Designing a nanobody against a thiamine S protein

Our starting design is a nanobody that lays its CDR3 loop along a strand of the target, a thiamine S protein from Euryarchaeota.

The target: MLCRFTLIPDGDVLVYRGRPGDTYETALLSFGLNPDTALIFRRGRSVPQDEEITGEEAGIFLASSRG

The starting nanobody: EVQLVESGGGLVQAGGSLRLFCAASGFTLSNDLTAWLRQAPGKRREWVADIESDGSTYYADSVKDRFTISRDNAKNTVSLQMNSLKPEDTAIYFCARLRLPPDVPAYSLTGGDAYWGQGTQVTVSS

A model of the two together, with the target as the first chain:
């Protein structure tokens, strides 16, 4: 099962091929992203990173570092 | 030589239809993920639809029930039938091909893992 992740605001698209039970955090780590700097959104609502991936697409907002 | 070439774009009135084509040379599309993405002026790239090697099709919520992706293995092409077009569908539409080896869980569709065409312009007037 594939999930397509769009990085916001840059528009880059990453594709995750997951196994049943994989979470959004698992996908972030496999992309080499730091979960502490990322928020997951689906259909305009934030989604907990420990939630199982259950859709075809999601958004990733990358928070800038403090400053 | 490996190439992807999009065609079929143009100007159409809202409510109208267009069919886009993505033709491949130098490789066989049926072994890969083939995706359509689009980018409107001043906006980020947006995944639209894709077809996997097994023929499974997937659509972004914004185009679901209006767009249909299909593959013609004999012609080595993928097409995107776009119906009930809206002005917000106006964009350059890109075809991209991504190989998905079985034991690799993460890929960059817009980065170095995919081959991209040059794009075809779709303009939907109100």
């Amino acid at each position: 099962m594939l999930c397509r992740f769009t990085l916001i605001p840059d528009g880059d698209v990453l594709v995750y091929r997951g196994r049943p039970g994989d979470t959004y955090e698992t996908a972030l780590l496999s992309f080499g992203l730091n979960p502490d700097t990322a928020l997951i959104f689906r259909r305009g609502r934030s989604v907990p990173q420990d939630e199982e991936i259950t859709g075809e697409e999601a958004g990733i907002f990358l928070a800038s570092s403090r400053g | 030589e490996v190439q992807l070439v999009e065609s079929g774009g143009g100007l159409v009135q809202a409510g109208g239809s267009l069919r886009l084509f993505c033709a491949a040379s130098g490789f066989t599309l049926s072994n890969d993920l083939t995706a359509w993405l689009r980018q409107a002026p001043g906006k980020r790239r947006e995944w639209v639809a894709d077809i996997e090697s097994d023929g499974s099709t997937y659509y972004a919520d914004s185009v679901k029930d209006r767009f249909t992706i299909s593959r013609d293995n004999a012609k080595n092409t993928v097409s995107l039938q776009m119906n009930s077009l809206k002005p917000e569908d106006t964009a350059i539409y890109f075809c991209a091909r991504l190989r998905l080896p079985p034991d690799v869980p993460a890929y960059s569709l817009t980065g170095g893992d995919a081959y991209w065409g040059q794009g075809t312009q779709v303009t939907v007037s109100s």

Numbering is sequential along each chain, with no antibody scheme. All structures and binding effects here come from computation rather than experiment.

Binder residues Pro105, Tyr107, Leu109 and Thr110 pair backbone to backbone with the target strand carrying Val13, Val15 and Arg17. In CDR2, Asp50 and Glu52 form salt bridges with target Arg4, while framework residues Arg45 and Asp61 pair with target Asp12 and Arg43, respectively. Each mutant is built on, and compared with, the best design so far, which we call the current lead.

Pro102, in CDR3, only grazes target Arg17. If we make Pro102→Glu, do we lose affinity? No, predicted affinity is about the same, and the starting design remains the current lead. Glu102 hydrogen-bonds to target Arg17 through its backbone but forms no salt bridge, so the added charge seems to go unused.

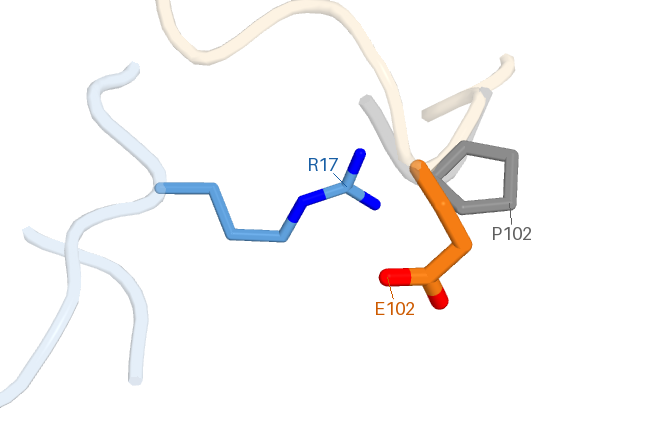
Pro102→Glu beside target Arg17, with the old side chain gray, the new one orange and the target blue. Dashes in these pictures mark polar contacts in a single prediction; only those that persist from model to model count as bonds in the text.

Further along CDR3, Ala106 rests against Ser30 and Phe31 in a target helix, and Leu109 covers target Val13 and Val15. What's the verdict on Ala106→Ser + Leu109→Val? Unfavourable, with far weaker predicted binding. No reliable pose emerges. Added polarity and a shorter side chain could each spoil hydrophobic packing, but we cannot separate the two.

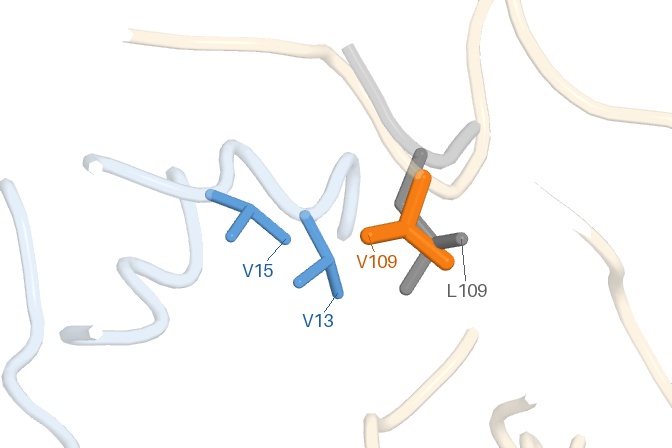
Leu109→Val with target Val13 and Val15.

Besides their backbone pairing, Pro105 lies against target Tyr16, while Tyr107 contacts target Val15 and hydrogen-bonds to Arg17. Can you tell me what Pro105→Phe + Tyr107→Phe does to affinity? It raises predicted affinity, and this mutant becomes the current lead. Both positions keep their backbone bonds. Phe105 leans on target Arg17, and Phe107 stays on target Val15 without the former hydroxyl bond. That bond looks dispensable, though neither swap can take the credit alone.

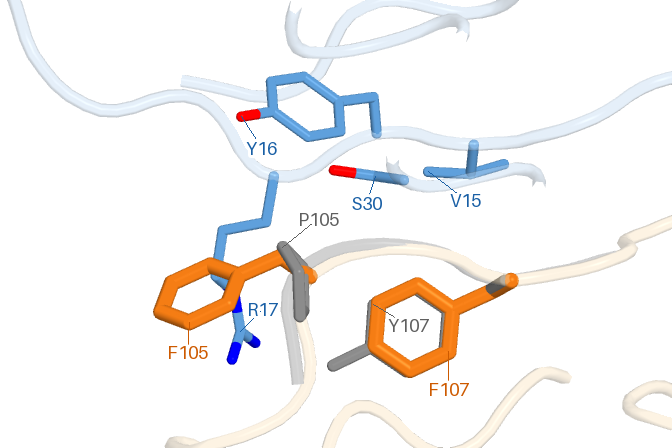
Pro105→Phe + Tyr107→Phe with target Val15, Tyr16, Arg17 and Ser30.

Ala106 still meets the target helix, and Leu109 the target valines. How would binding shift if the binder took on Ala106→Ser + Leu109→Phe? It is predicted to weaken sharply. The mutant cannot be placed with confidence. Both a smaller and a larger residue at 109 have now fared badly, but each came with Ser106, which could itself be responsible.

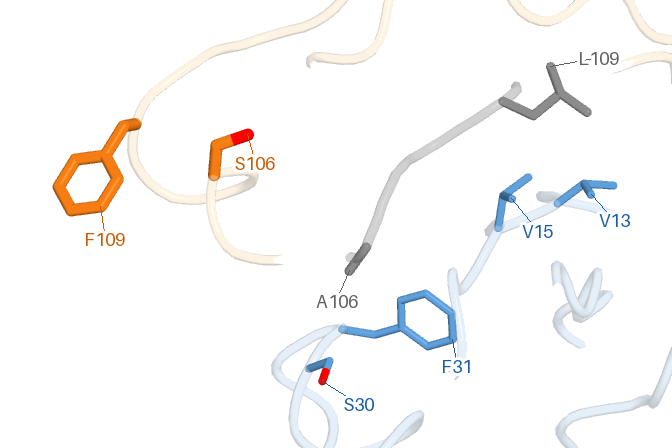
Ala106→Ser + Leu109→Phe, overlaid on the earlier design's pose, with target Val13, Val15, Ser30 and Phe31.

Over in CDR1, Leu33 just brushes target Leu2 and Arg4. Is this binder improved by Leu33→Trp? It appears not; modelled binding worsens. Trp33 does pack against target Leu2 and Val15, but binder Thr110 loses its hydrogen bonds and packing with target Val13. The bulky ring may nudge the nanobody enough to loosen the strand pairing.

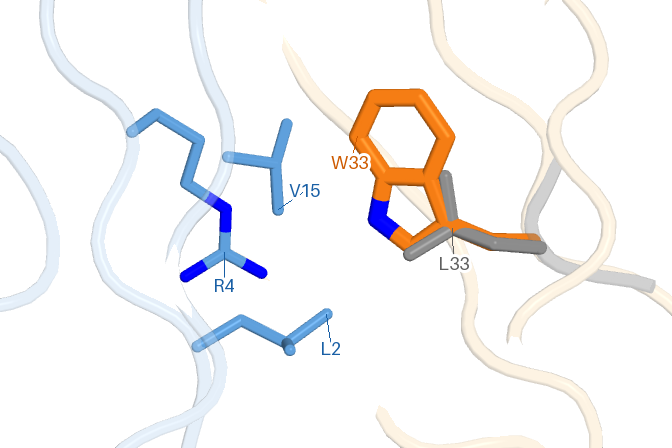
Leu33→Trp with target Leu2, Arg4 and Val15.

Phe107 and Leu109 both pair with the target strand and share its Val15. How does Phe107→Asn + Leu109→Val compare with the current lead? It is predicted to underperform badly. There is no trustworthy pose to inspect, but shrinking both side chains, and making one polar, plausibly strips away the valines' hydrophobic cover.

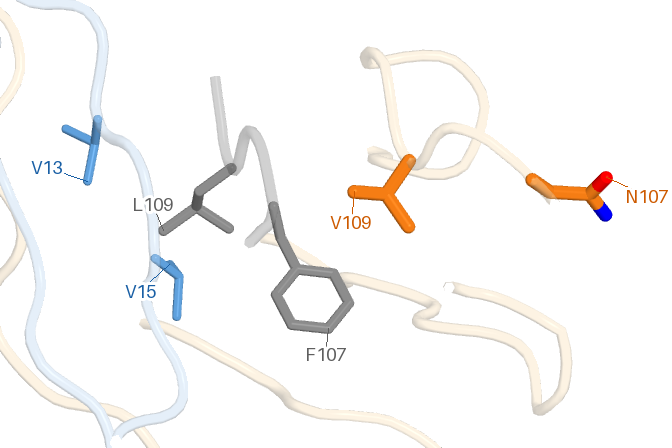
Phe107→Asn + Leu109→Val, overlaid on the earlier design's pose, with target Val13 and Val15.

Thr110 sits against target Asp12 and Val13 and hydrogen-bonds to both. If we make Thr110→Tyr, do we lose affinity? Yes, computed affinity falls steeply. Tyr110 keeps only the packing with target Asp12, and binder Arg45 loses its salt bridge to that residue. Tyrosine has a hydroxyl too, but probably holds it too far out to stand in for threonine's.

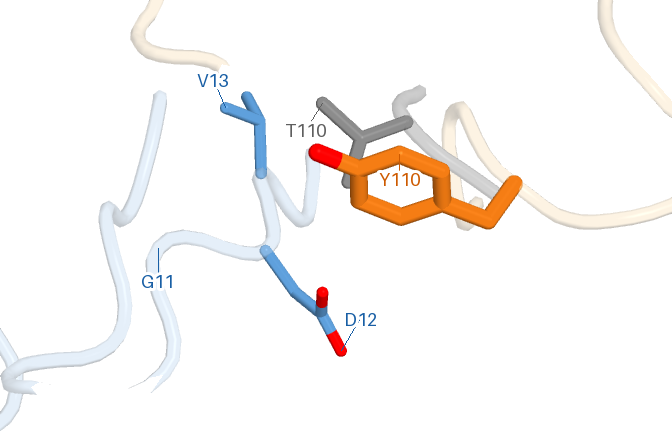
Thr110→Tyr with target Gly11, Asp12 and Val13.

In the current lead, CDR3 residues Leu100 and Pro102 both hydrogen-bond to target Arg17 through their backbones. What's the verdict on Leu100→Tyr + Pro102→Thr? Unfavourable, with much weaker binding expected. The complex finds no dependable arrangement. Either the larger ring or the loss of proline's stiffness might disturb the loop around that arginine.

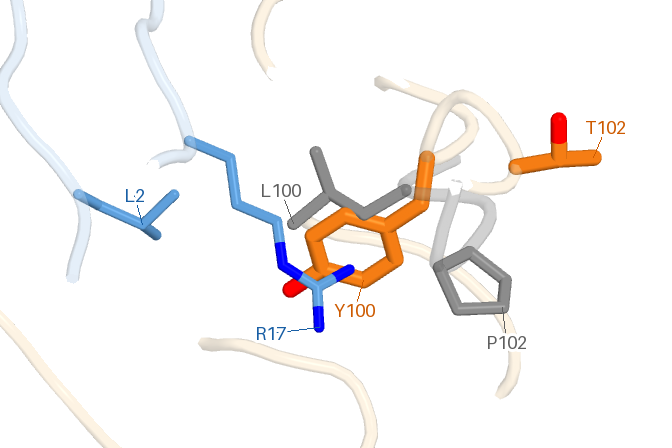
Leu100→Tyr + Pro102→Thr with target Leu2 and Arg17.

Phe105 leans on target Arg17 and pairs with its backbone. What does Phe105→Arg do to affinity for the target? It raises it in the prediction, so Arg105 joins the current lead. The backbone pairing survives, and the arginine adds a hydrogen bond to target Tyr16, a salt bridge with target Asp22 and packing against target Arg19. These gains apparently outweigh bringing two positive side chains together.

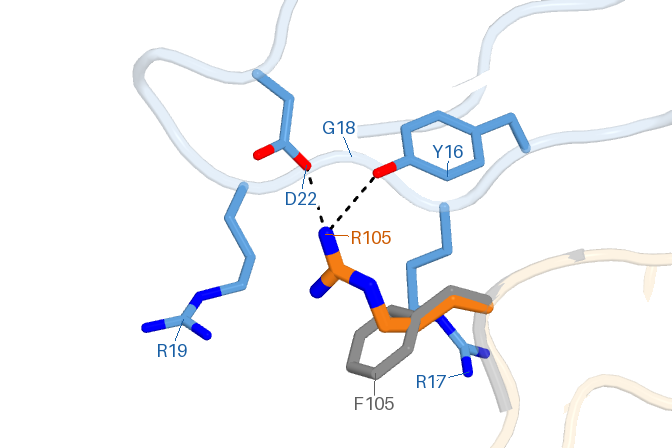
Phe105→Arg with target Tyr16, Arg17, Gly18, Arg19 and Asp22.

Pro102 now only skims target Arg17, while Thr110 holds target Asp12 and Val13. How would binding shift with Pro102→Glu + Thr110→Asp? Predicted binding weakens. Glu102 hardly engages the arginine, Asp110 gives up threonine's hydrogen bonds, and binder Trp47 loses contact with target Val13. Repulsion between the new aspartate and target Asp12 is the natural suspect.

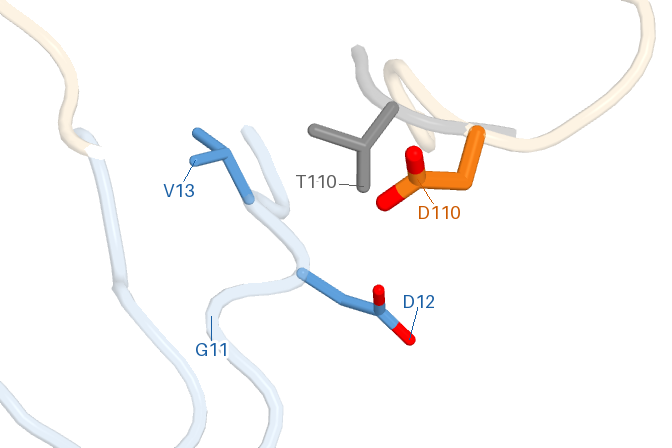
Thr110→Asp in the double mutant, with target Gly11, Asp12 and Val13.

Suppose only Thr110 changes, starting from those same bonds to target Asp12 and Val13. Is the binder improved by Thr110→Asp? It appears not; computed binding is far worse. Asp110 retains a hydrogen bond to the backbone of target Val13, but it crowds the like charge of target Asp12, whose salt bridge with binder Arg45 disappears. This swap is damaging by itself, probably through repulsion. Glu102's own contacts do not explain why the double mutant suffers less.

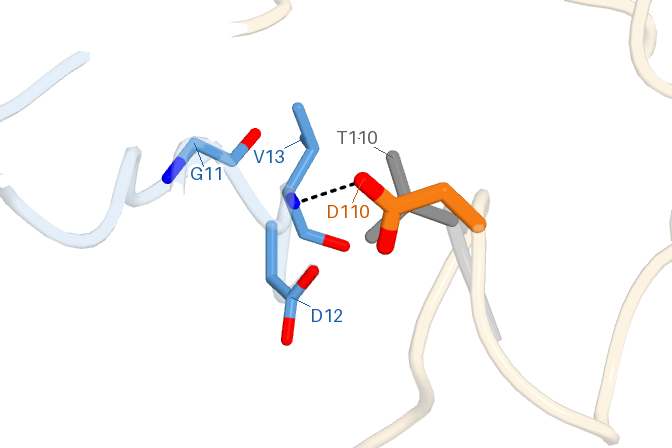
Thr110→Asp alone, with target Gly11, Asp12 and Val13.

Leu100 and Val104, both in CDR3, engage target Arg17 through backbone hydrogen bonds. How does Leu100→Met + Val104→Glu compare with the current lead? It is predicted to outperform it, and takes its place. Both bonds persist, Met100 nestles against target Leu2 and Arg17, and binder Arg44 gains contact with target Ile8. Flexible methionine may fit better, and glutamate may suit the positive surroundings even without a salt bridge, but their shares are unknown.

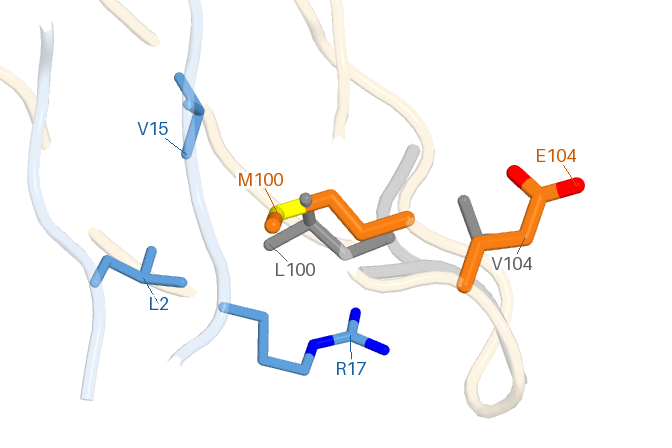
Leu100→Met + Val104→Glu with target Leu2, Val15 and Arg17.

Leu33 remains at the fringe of target Leu2 and Arg4, and Phe107 now lies across target Val15 and Arg17. If we make Leu33→Ile + Phe107→Arg, do we lose affinity? Yes, predicted affinity drops a long way. No convincing pose is found. Putting a positive charge between a valine and an arginine looks costly, although Ile33 may contribute.

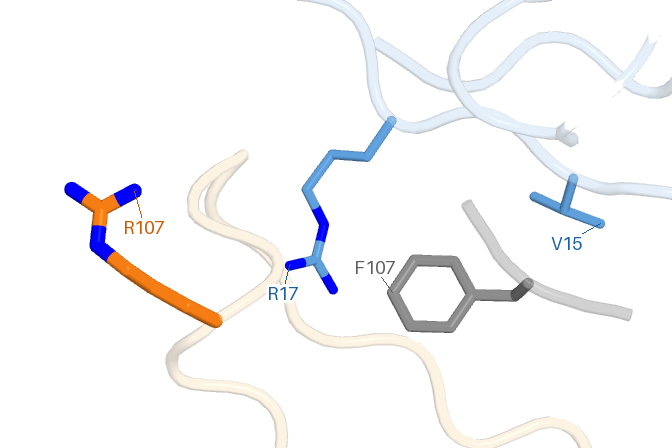
Phe107→Arg, overlaid on the earlier design's pose, with target Val15 and Arg17.

Consider two compact residues, Ala106 against target Ser30 and Phe31, and Thr110 against target Asp12 and Val13. What's the verdict on Ala106→His + Thr110→Arg? Strongly unfavourable for modelled binding. The pose is too uncertain to read. Arginine might seem a good partner for the target's aspartate, but one or both sites may lack room for a large side chain.

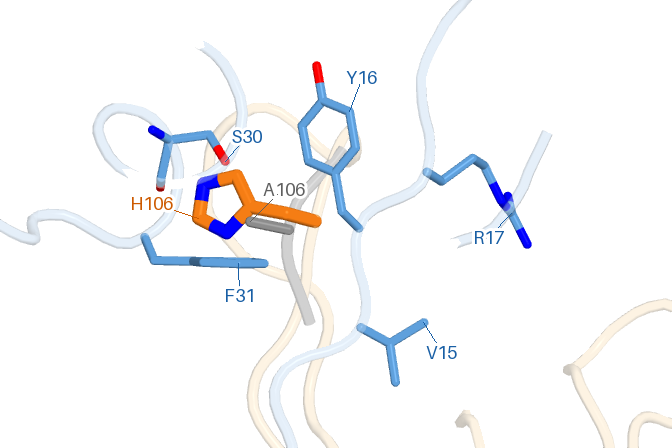
Ala106→His with target Val15, Tyr16, Arg17, Ser30 and Phe31.

Phe107 and Leu109 together span target Val13, Val15 and Arg17. Can you tell me what Phe107→Trp + Leu109→Ile does to affinity? It lowers computed affinity. Both new residues keep their predecessors' contacts, yet binder Met100 stops packing against target Arg17. With the hydrophobic character preserved, the cost probably lies in shape.

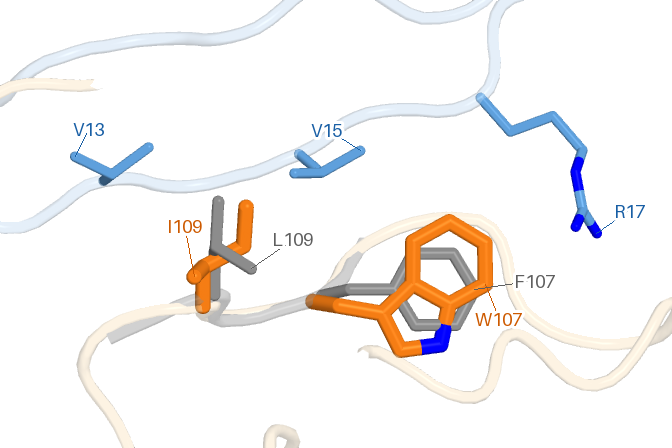
Phe107→Trp + Leu109→Ile with target Val13, Val15 and Arg17.

Tyr58, in CDR2, rests on target Arg4 and Glu56, while Ser108, in CDR3, lightly touches target Val13 and Leu14. How would binding shift if the binder took on Tyr58→Arg + Ser108→Asn? It is expected to weaken. Asn108 settles against target Leu14, and Arg58 keeps tyrosine's partners but brings a positive charge near target Arg4. That repulsion is a plausible cause, though the swaps are not tested separately.

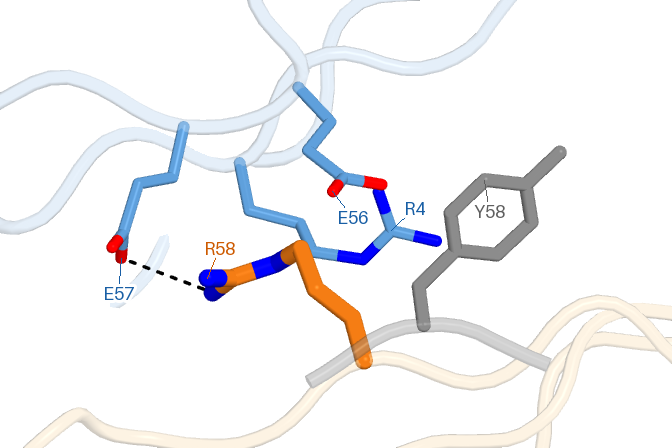
Tyr58→Arg with target Arg4, Glu56 and Glu57.

Glu104 bonds through its backbone to target Arg17, and Ser108 still scarcely reaches the target strand. Is the binder improved by Glu104→Arg + Ser108→Asp? It appears not; predicted binding worsens greatly. Arg104 loses that bond, and Asp108 contacts target Leu14 but lies near target Asp12. Binder Arg44 trades target Ile8 for Asp10, and binder Leu37 and Phe107 come off target Val13 and Arg17, respectively. Each swap places a charge near its like, which may unsettle the wider interface.

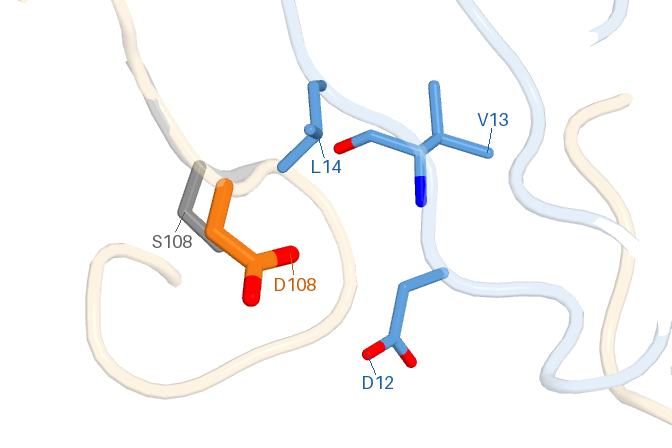
Ser108→Asp with target Asp12, Val13 and Leu14.

Arg105 lies against target Tyr16 and Arg19 and bonds to the backbone of target Arg17, while Phe107 covers target Val15 and Arg17. How does Arg105→Ala + Phe107→Asp compare with the current lead? It is predicted to fall far short. No pose can be trusted. Removing two large side chains probably sacrifices much of the packing, and aspartate is a poor match for valine.

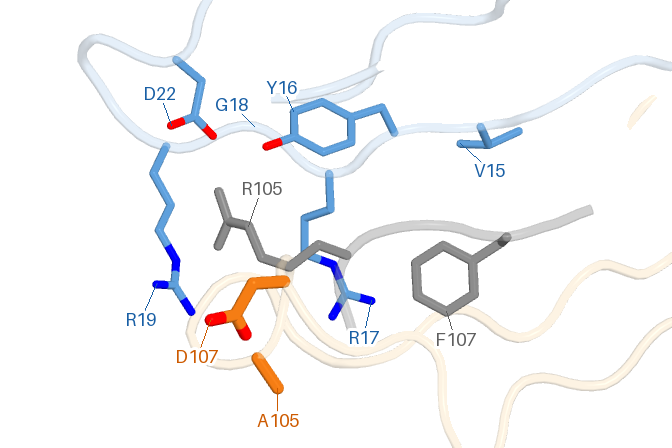
Arg105→Ala + Phe107→Asp, overlaid on the earlier design's pose, with target Val15, Tyr16, Arg17, Gly18, Arg19 and Asp22.

Ala106 meets target Ser30 and Phe31 with just a methyl group for a side chain. If we make Ala106→Leu, do we lose affinity? Yes, modelled affinity falls. Leu106 keeps target Phe31 and reaches target Leu14 instead of Ser30, while binder Leu37 parts from target Val13. Even hydrophobic bulk here seems to shift the fit.

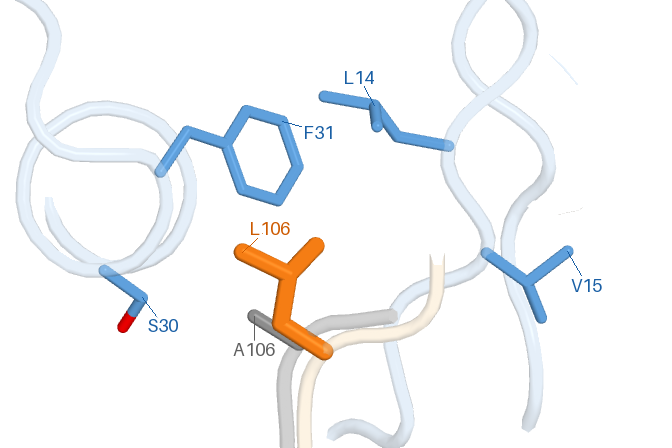
Ala106→Leu with target Leu14, Val15, Ser30 and Phe31.

The best design overall therefore carries Leu100→Met + Val104→Glu + Pro105→Arg + Tyr107→Phe. Its interface is confidently modelled, and its predicted binding is far better than that of the starting design.

The final sequence: EVQLVESGGGLVQAGGSLRLFCAASGFTLSNDLTAWLRQAPGKRREWVADIESDGSTYYADSVKDRFTISRDNAKNTVSLQMNSLKPEDTAIYFCARLRMPPDERAFSLTGGDAYWGQGTQVTVSS

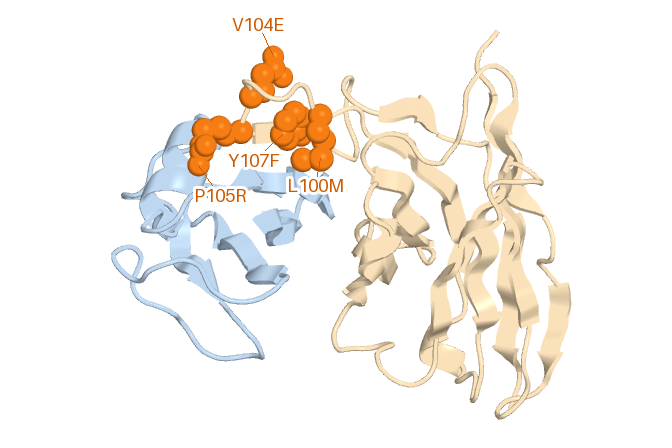
The whole final complex, with the target pale blue, the binder pale orange and the side chains that differ from the start as orange spheres.

So what does this target want from a binder? The predictions favour a CDR3 whose backbone pairs with the target strand from Val13 to Arg17. On the binder, that goes with Phe107 and Leu109 covering the valines, a small Ala106 against the helix, and a compact, uncharged Thr110 beside target Asp12. They favour arginine at 105, long and able to donate hydrogen bonds, although its salt bridge with target Asp22 is absent from the final model. Met100 and Glu104 are favoured as a pair around target Arg17. Outside the loop, binder Trp47 and Tyr58 supply aromatic packing, while Arg45, Asp50, Glu52 and Asp61 supply salt bridges; of these, only Tyr58 is ever swapped.

The predictions disfavour tryptophan at binder position 33, leucine at 106, and tyrosine or aspartate at 110, each tested alone. Less directly, the paired swaps warn against asparagine or a charged residue at 107, reshaping Leu109, and placing like charges beside target Arg4 or Asp12. Above all, they favour keeping the strand pairing and its packing intact, since a new contact in one place can cost an established one elsewhere.